Shaping a Minibinder Against an Archaeal DUF86 Protein

A phenylalanine near the start of the target's chain lies within a broad, mostly hydrophobic patch of helical surface. The target is a DUF86 domain-containing protein from Archaea, possibly a single domain of it, and the binder is a 64-residue design with two helices. Nothing here has been assayed: all structures and all effects on binding are model predictions.

Target sequence: MKLLENILRFENHFKNAKKLNKKDISDYLVYNTLAMECFQTVNAIIEIGEYIVTKKRLGFPSTYREIFELLHQNQMMAEEVFNATKRLIFLS

Starting binder: MRRRRRRRRRRRRSRAVRRFLRIVATIAAAFSDFIDDERLRQKLIDLAFILFFVVFVEEEEEEE

That phenylalanine is the target's F10, and both binder helices rest against it. The first helix also reaches the target's I45 and L88 and its loop around I25, while the second runs from the target's L3 past F14 to N21. Substitutions always refer to the binder, and each variant is built on the running best and compared with it.

Swapped into the starting design, L40K greatly impairs predicted binding. The binder's L40, on the second helix, lies against the target's L3, L4 and I7, whereas the lysine variant cannot be placed reliably. A charged amine probably suits these hydrocarbon side chains poorly.

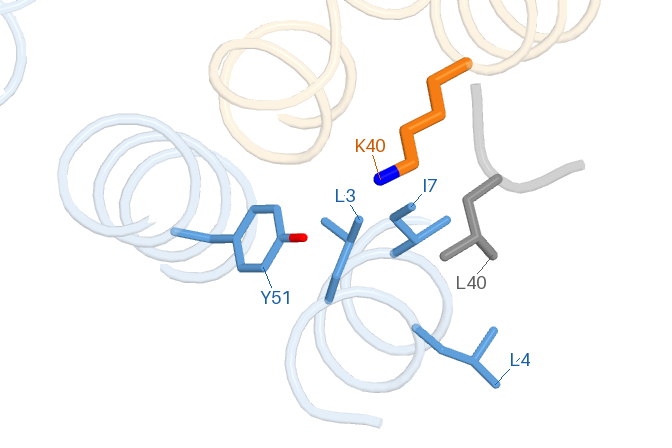
L40K overlaid on the earlier pose near target L3, L4, I7 and Y51, with the old side chain gray, the new one orange and target residues blue. In every panel, a dashed line is a polar contact in that particular model; some don't hold up in repeat predictions, and the text doesn't count them.

Owing to L40K and L51I together, the modelled complex weakens. The first again puts a charge by the target's L3, L4 and I7, and the second reshapes a side chain that touches the target's F14. The binder's position is uncertain, so the isoleucine's own effect cannot be read.

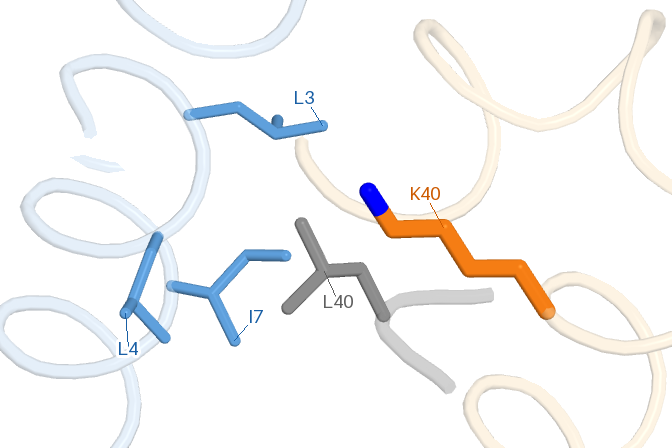
L40K overlaid on the earlier pose, with target L3, L4 and I7.

For this binder, R13G is predicted to hinder binding. The arginine, on the first helix, hydrogen bonds to the backbone of the target's I25 and S26 and leans on I25 and Y31. No dependable arrangement emerges with glycine, which lacks a side chain for either job and may also loosen the helix.

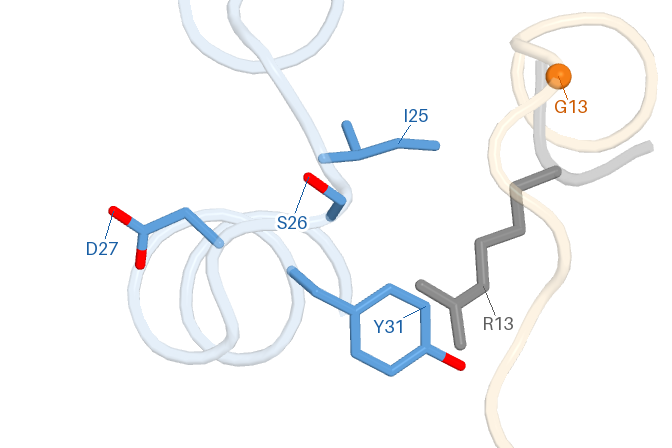
R13G beside target I25, S26, D27 and Y31.

Introduced into the first helix, I27V and F34L greatly boost predicted binding. The isoleucine sits against the target's I45 and T85, which valine only grazes. Leucine keeps the phenylalanine's contacts with the target's I52 and M76 and adds K56, although the binder's D36 loses its salt bridge to that lysine. Smaller side chains may let the helix settle better, but neither substitution can be credited alone. Both enter the running best.

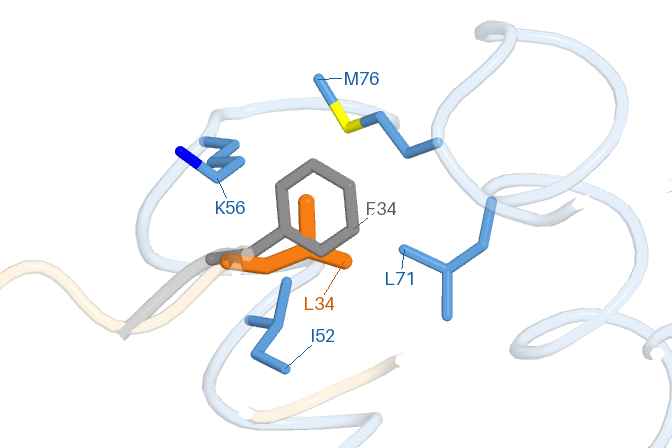
F34L among target I52, K56, L71 and M76.

With I35L and L40A, the computed complex weakens sharply. The binder's I35, in the connecting loop, touches the target's L3, and L40 covers L3, L4 and I7. The variant has no trustworthy placement. Alanine may be too short to cover this patch, though the loop change could also contribute.

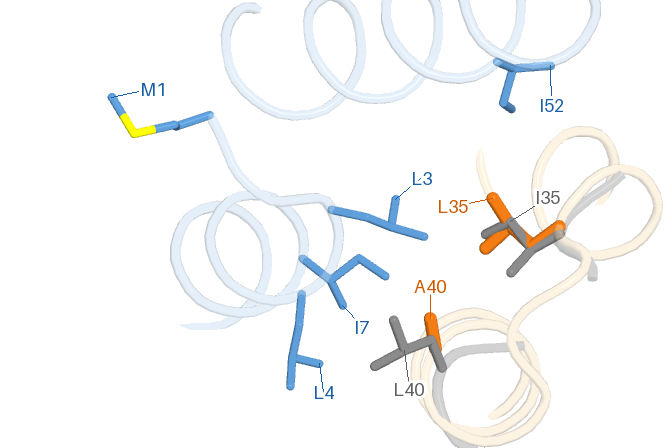
L40A and I35L near target M1, L3, L4, I7 and I52.

For this binder, R10Y, I23Q and I50K are together predicted to be about binding-neutral. Tyrosine settles against the target's I25, which arginine only skims. Glutamine keeps the isoleucine's contacts with the target's A84, R87 and L88, and lysine still meets the target's F14. Positions 23 and 50 seem to accept polar groups, perhaps because the tips can reach water. The running best is unchanged.

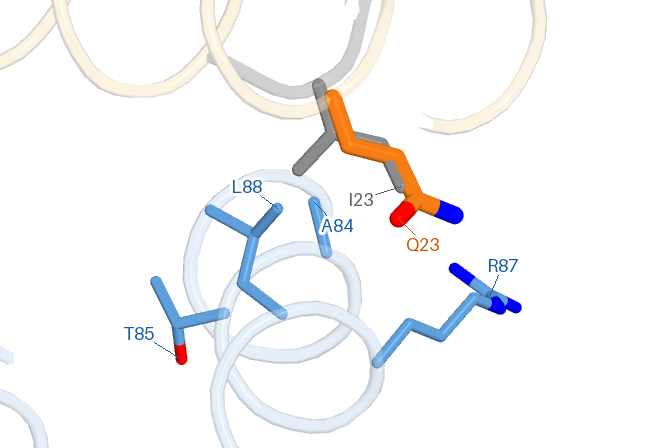
I23Q beside target A84, T85, R87 and L88.

Swapped into the running best, R19Q, F31Q and L34Y severely impair predicted binding, and the binder's placement becomes doubtful. R19Q removes a positive charge near the target's R87, which should be harmless, while L34Y adds bulk by the target's I52, K56 and M76. The likeliest culprit, though not isolated, is F31Q. It puts a polar amide where the ring fills a hydrophobic pocket formed by the target's I45, I48, G49, I52, F68, L71 and M77.

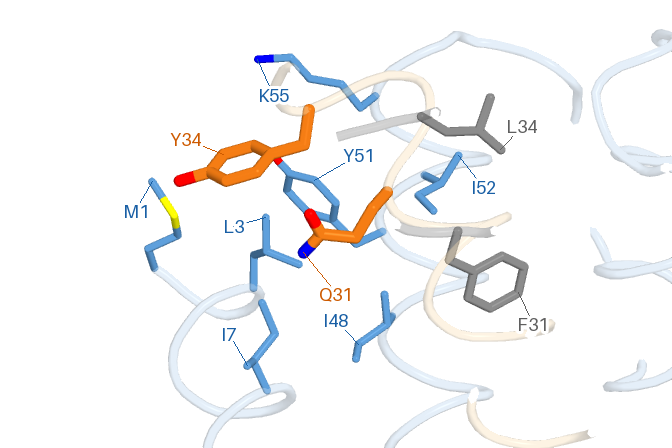
F31Q and L34Y overlaid on the earlier pose, with target residues including L3, I48, Y51 and I52.

Owing to L47M and E58Y, both on the second helix, the modelled complex becomes much weaker. Methionine touches the target's F10 and E11 just as leucine does, and tyrosine trades the glutamate's hydrogen bond to the target's N21 for simple contact. That lost bond or methionine's flexibility may matter, but the contacts hardly explain so large a drop.

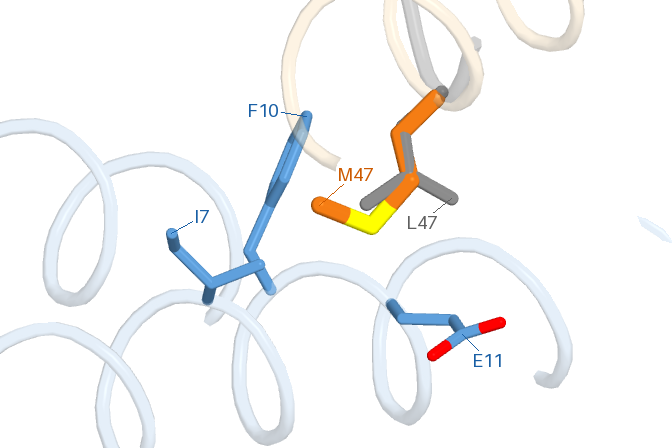
L47M against target I7, F10 and E11.

For the binder that now carries V27 and L34, L40K is predicted to hinder binding badly. Leucine's contacts with the target's L3, L4 and I7 give way to an unresolved arrangement, so the improved first helix does not appear to offset the charge.

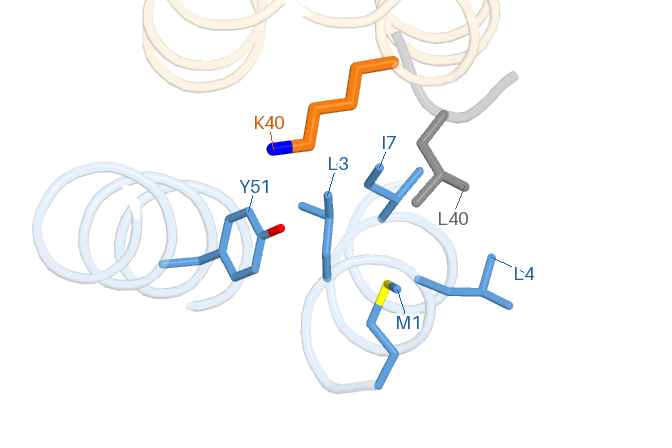
L40K overlaid on the earlier pose near target M1, L3, L4, I7 and Y51.

Placed in the running best, R9N, R13T and V27Q strongly impair computed binding. The binder's R9 hydrogen bonds to the backbone of the target's S26, and R13 to that of I25 and S26. The shorter replacements probably cannot reach, while glutamine brings a polar group toward the target's I45 and F68. With no credible placement, these costs cannot be separated.

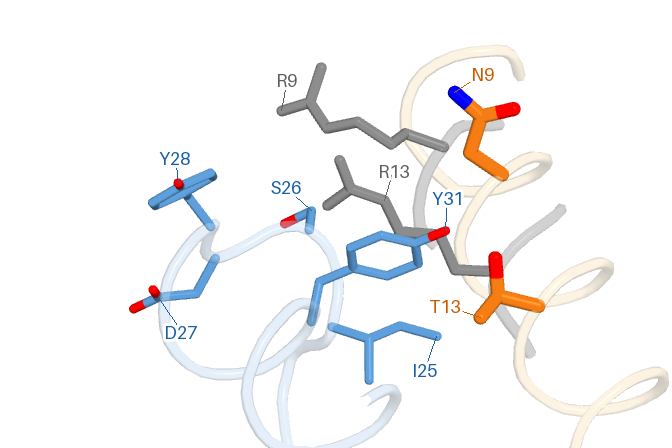
R13T and R9N by target I25, S26, D27, Y28 and Y31.

Owing to L51I, the predicted complex strengthens greatly. Leucine touches the target's F14, whereas isoleucine reaches both F10 and F14. Branching nearer the backbone may fit these rings more snugly, and the earlier loss with this substitution probably reflects its partner, L40K. The variant becomes the running best.

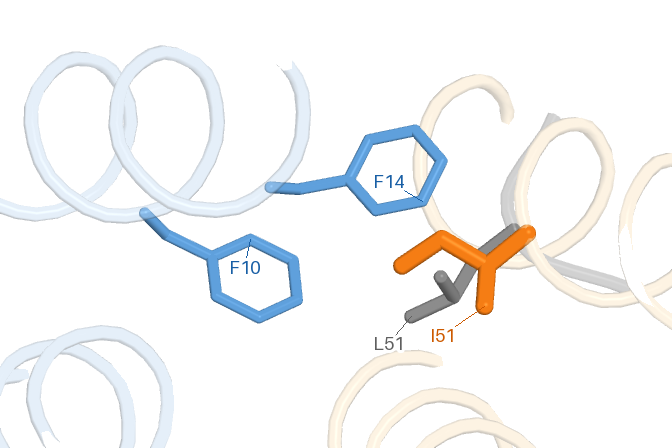
L51I with target F10 and F14.

For this binder, F20L, V27A and L40M are predicted to hinder binding severely, and the binder shifts on the target. The phenylalanine spans the target's C38, V42 and L88, but leucine misses L88. Alanine keeps little of valine's contact with the target's I45, while methionine retains L3, L4 and I7. Lost hydrophobic bulk on the first helix is a plausible cause.

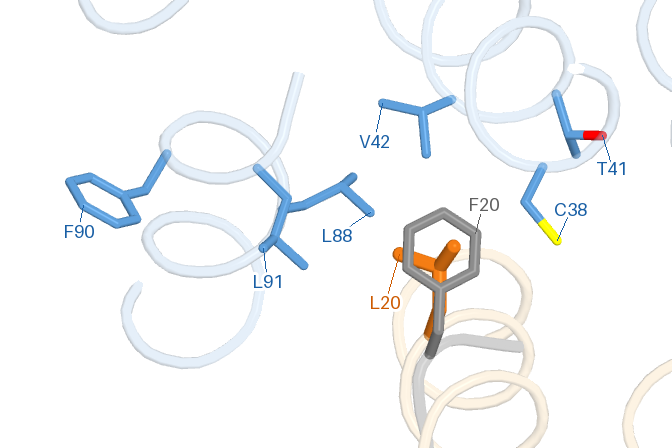
F20L among target C38, T41, V42, L88, F90 and L91.

Swapped into the running best, L21A and V24I greatly impair predicted binding. The binder's L21 only brushes the target's F14, while V24 sits on the target's F10. The variant cannot be positioned with confidence. Isoleucine may crowd a tight space, or alanine may remove support within the binder.

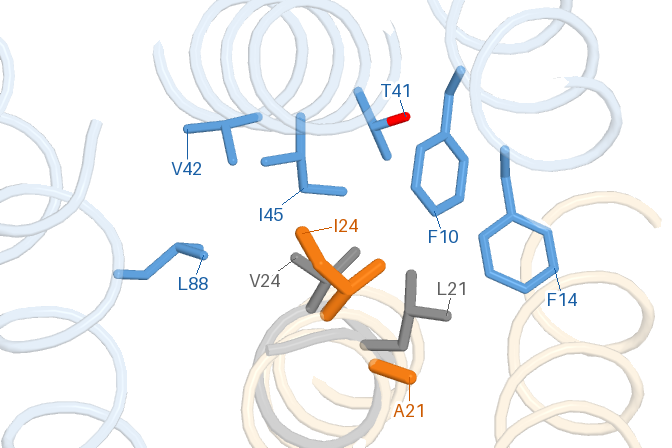
V24I and L21A near target F10, F14, T41, V42, I45 and L88.

Owing to A16M and F20S, the modelled complex weakens drastically and has no well-defined geometry. The binder's A16 makes no consistent target contact, so suspicion falls on F20S. A small, polar serine would leave the target's C38, V42 and L88 uncovered.

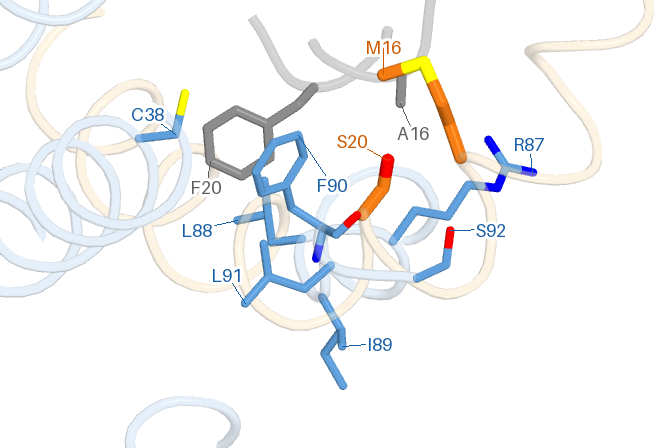
F20S and A16M overlaid on the earlier pose, with target residues including C38, R87, L88 and L91.

For this binder, S14K, V17L and V54T are predicted to help binding. Serine scarcely reaches the target's I25, but lysine lies against it and hydrogen bonds to the backbone and side chain of the target's N21. Leucine adds N21 to valine's contact with the target's L34, and threonine keeps the target's K18 while letting go of F14. Longer reach from the first helix may explain the gain, though no substitution is isolated. All three join the running best.

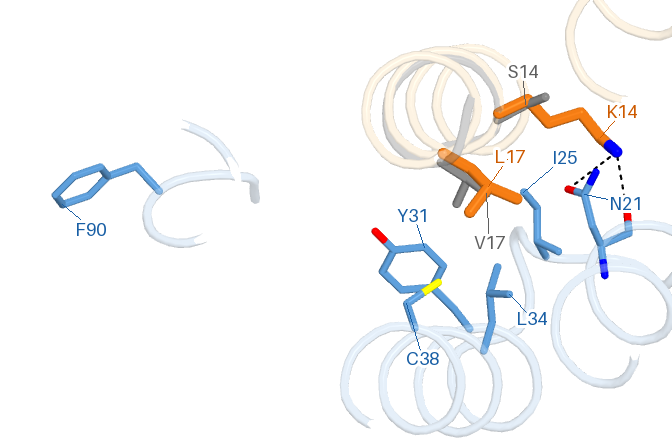
V17L and S14K with target N21, I25, Y31, L34, C38 and F90.

Swapped into this updated design, L40K greatly impairs predicted binding. Leucine here touches the target's L3 and L4, and with lysine the placement is again unreliable. The new hydrogen bonds at the other end of the interface seem unable to compensate.

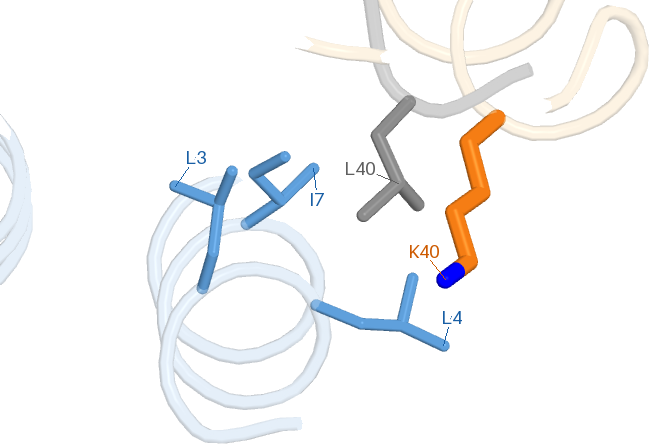
L40K beside target L3, L4 and I7.

Owing to V24A, the computed complex weakens sharply. Valine rests on the target's F10, whereas alanine only grazes F10, V42 and I45. Other first-helix residues gain contacts with the target's C38 and I45, but the binder's R9, R10 and R13 lose interactions with the target's S26, D24 and I25, respectively. Given the V24I variant as well, valine may be just the size needed to seat this helix.

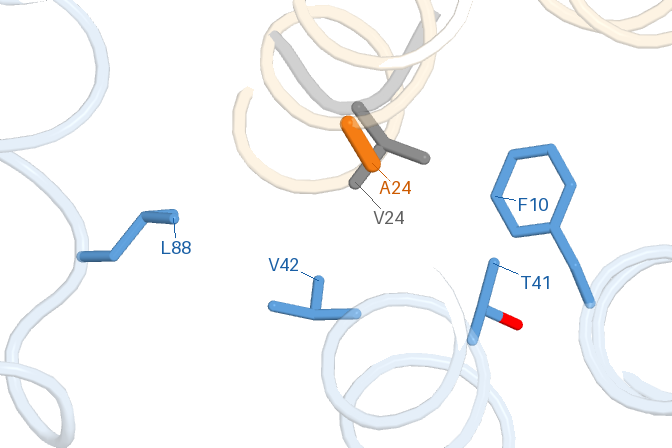
V24A near target F10, T41, V42 and L88.

For this binder, V24A, T26L and L40K are predicted to hinder binding heavily, leaving its position in doubt. V24A and L40K, facing the target's F10 and its L3 and L4, are each costly alone. Little can therefore be inferred about T26L, where threonine touches the target's V81.

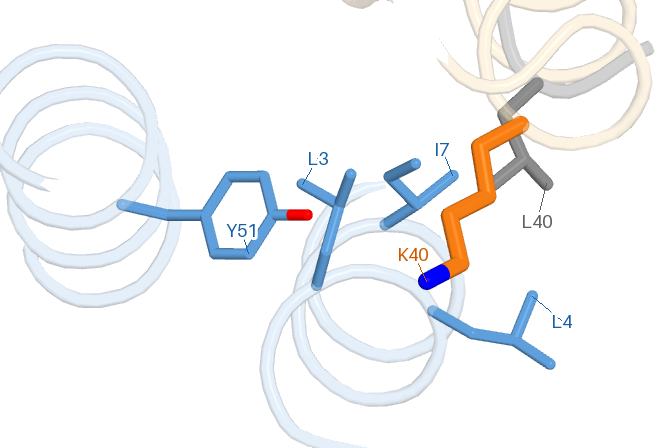
L40K by target L3, L4, I7 and Y51.

Swapped into the running best, I50A leaves predicted binding essentially unaltered. Isoleucine lies on the target's F14, and alanine makes only glancing contact. As the earlier lysine also suggests, this contact seems dispensable. The running best keeps its isoleucine.

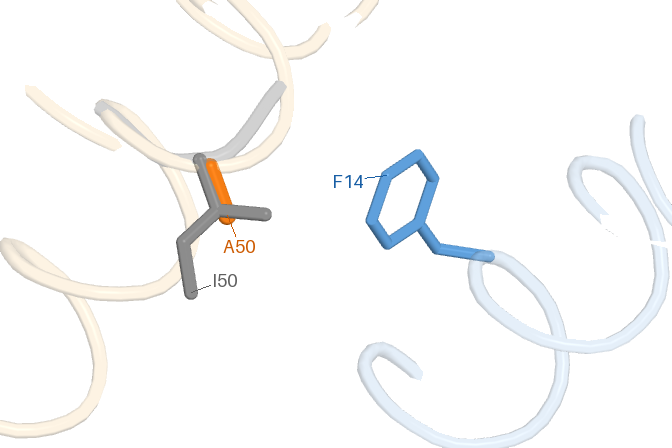
I50A beside target F14.

The best design overall carries S14K, V17L, I27V, F34L, L51I and V54T. It is predicted to bind far better than the starting design, and its interface is modelled with confidence.

Final binder: MRRRRRRRRRRRRKRALRRFLRIVATVAAAFSDLIDDERLRQKLIDLAFIIFFTVFVEEEEEEE

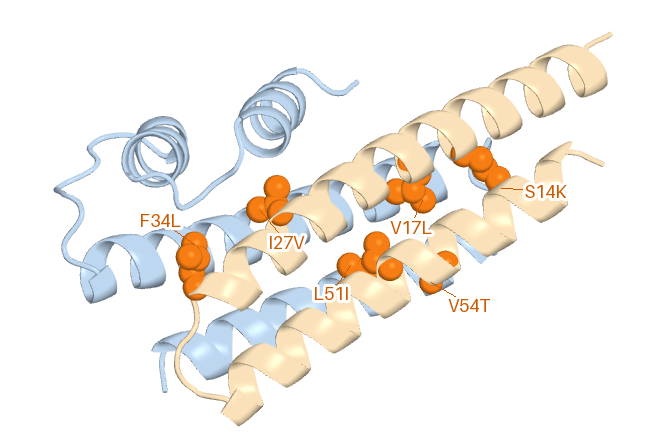
The whole final complex, with the target pale blue, the binder pale orange and the side chains that differ from the start as orange spheres.

For this target, the predictions favor a closely fitted hydrophobic core. The clearest preferences are for binder V24 on the target's F10, I51 across its F10 and F14, and L40 by its L3 and L4. Evidence from combined substitutions also supports an aromatic ring at binder position 20, over the target's C38, V42 and L88, and another at 31, in the pocket around I45, I52 and F68. Binder V27 and L34 are favored as a pair.

At the polar edge, the predictions favor long hydrogen-bond donors: binder R13 for the backbone of the target's I25 and S26 and, less certainly, R9 for S26 and K14 for N21, with L17 alongside. Binder position 50 appears permissive, and 23 may be too. The changes to avoid are lysine at 40, alanine at 24 and glycine at 13, and probably small or polar residues at 20 and polar ones at 27 or 31.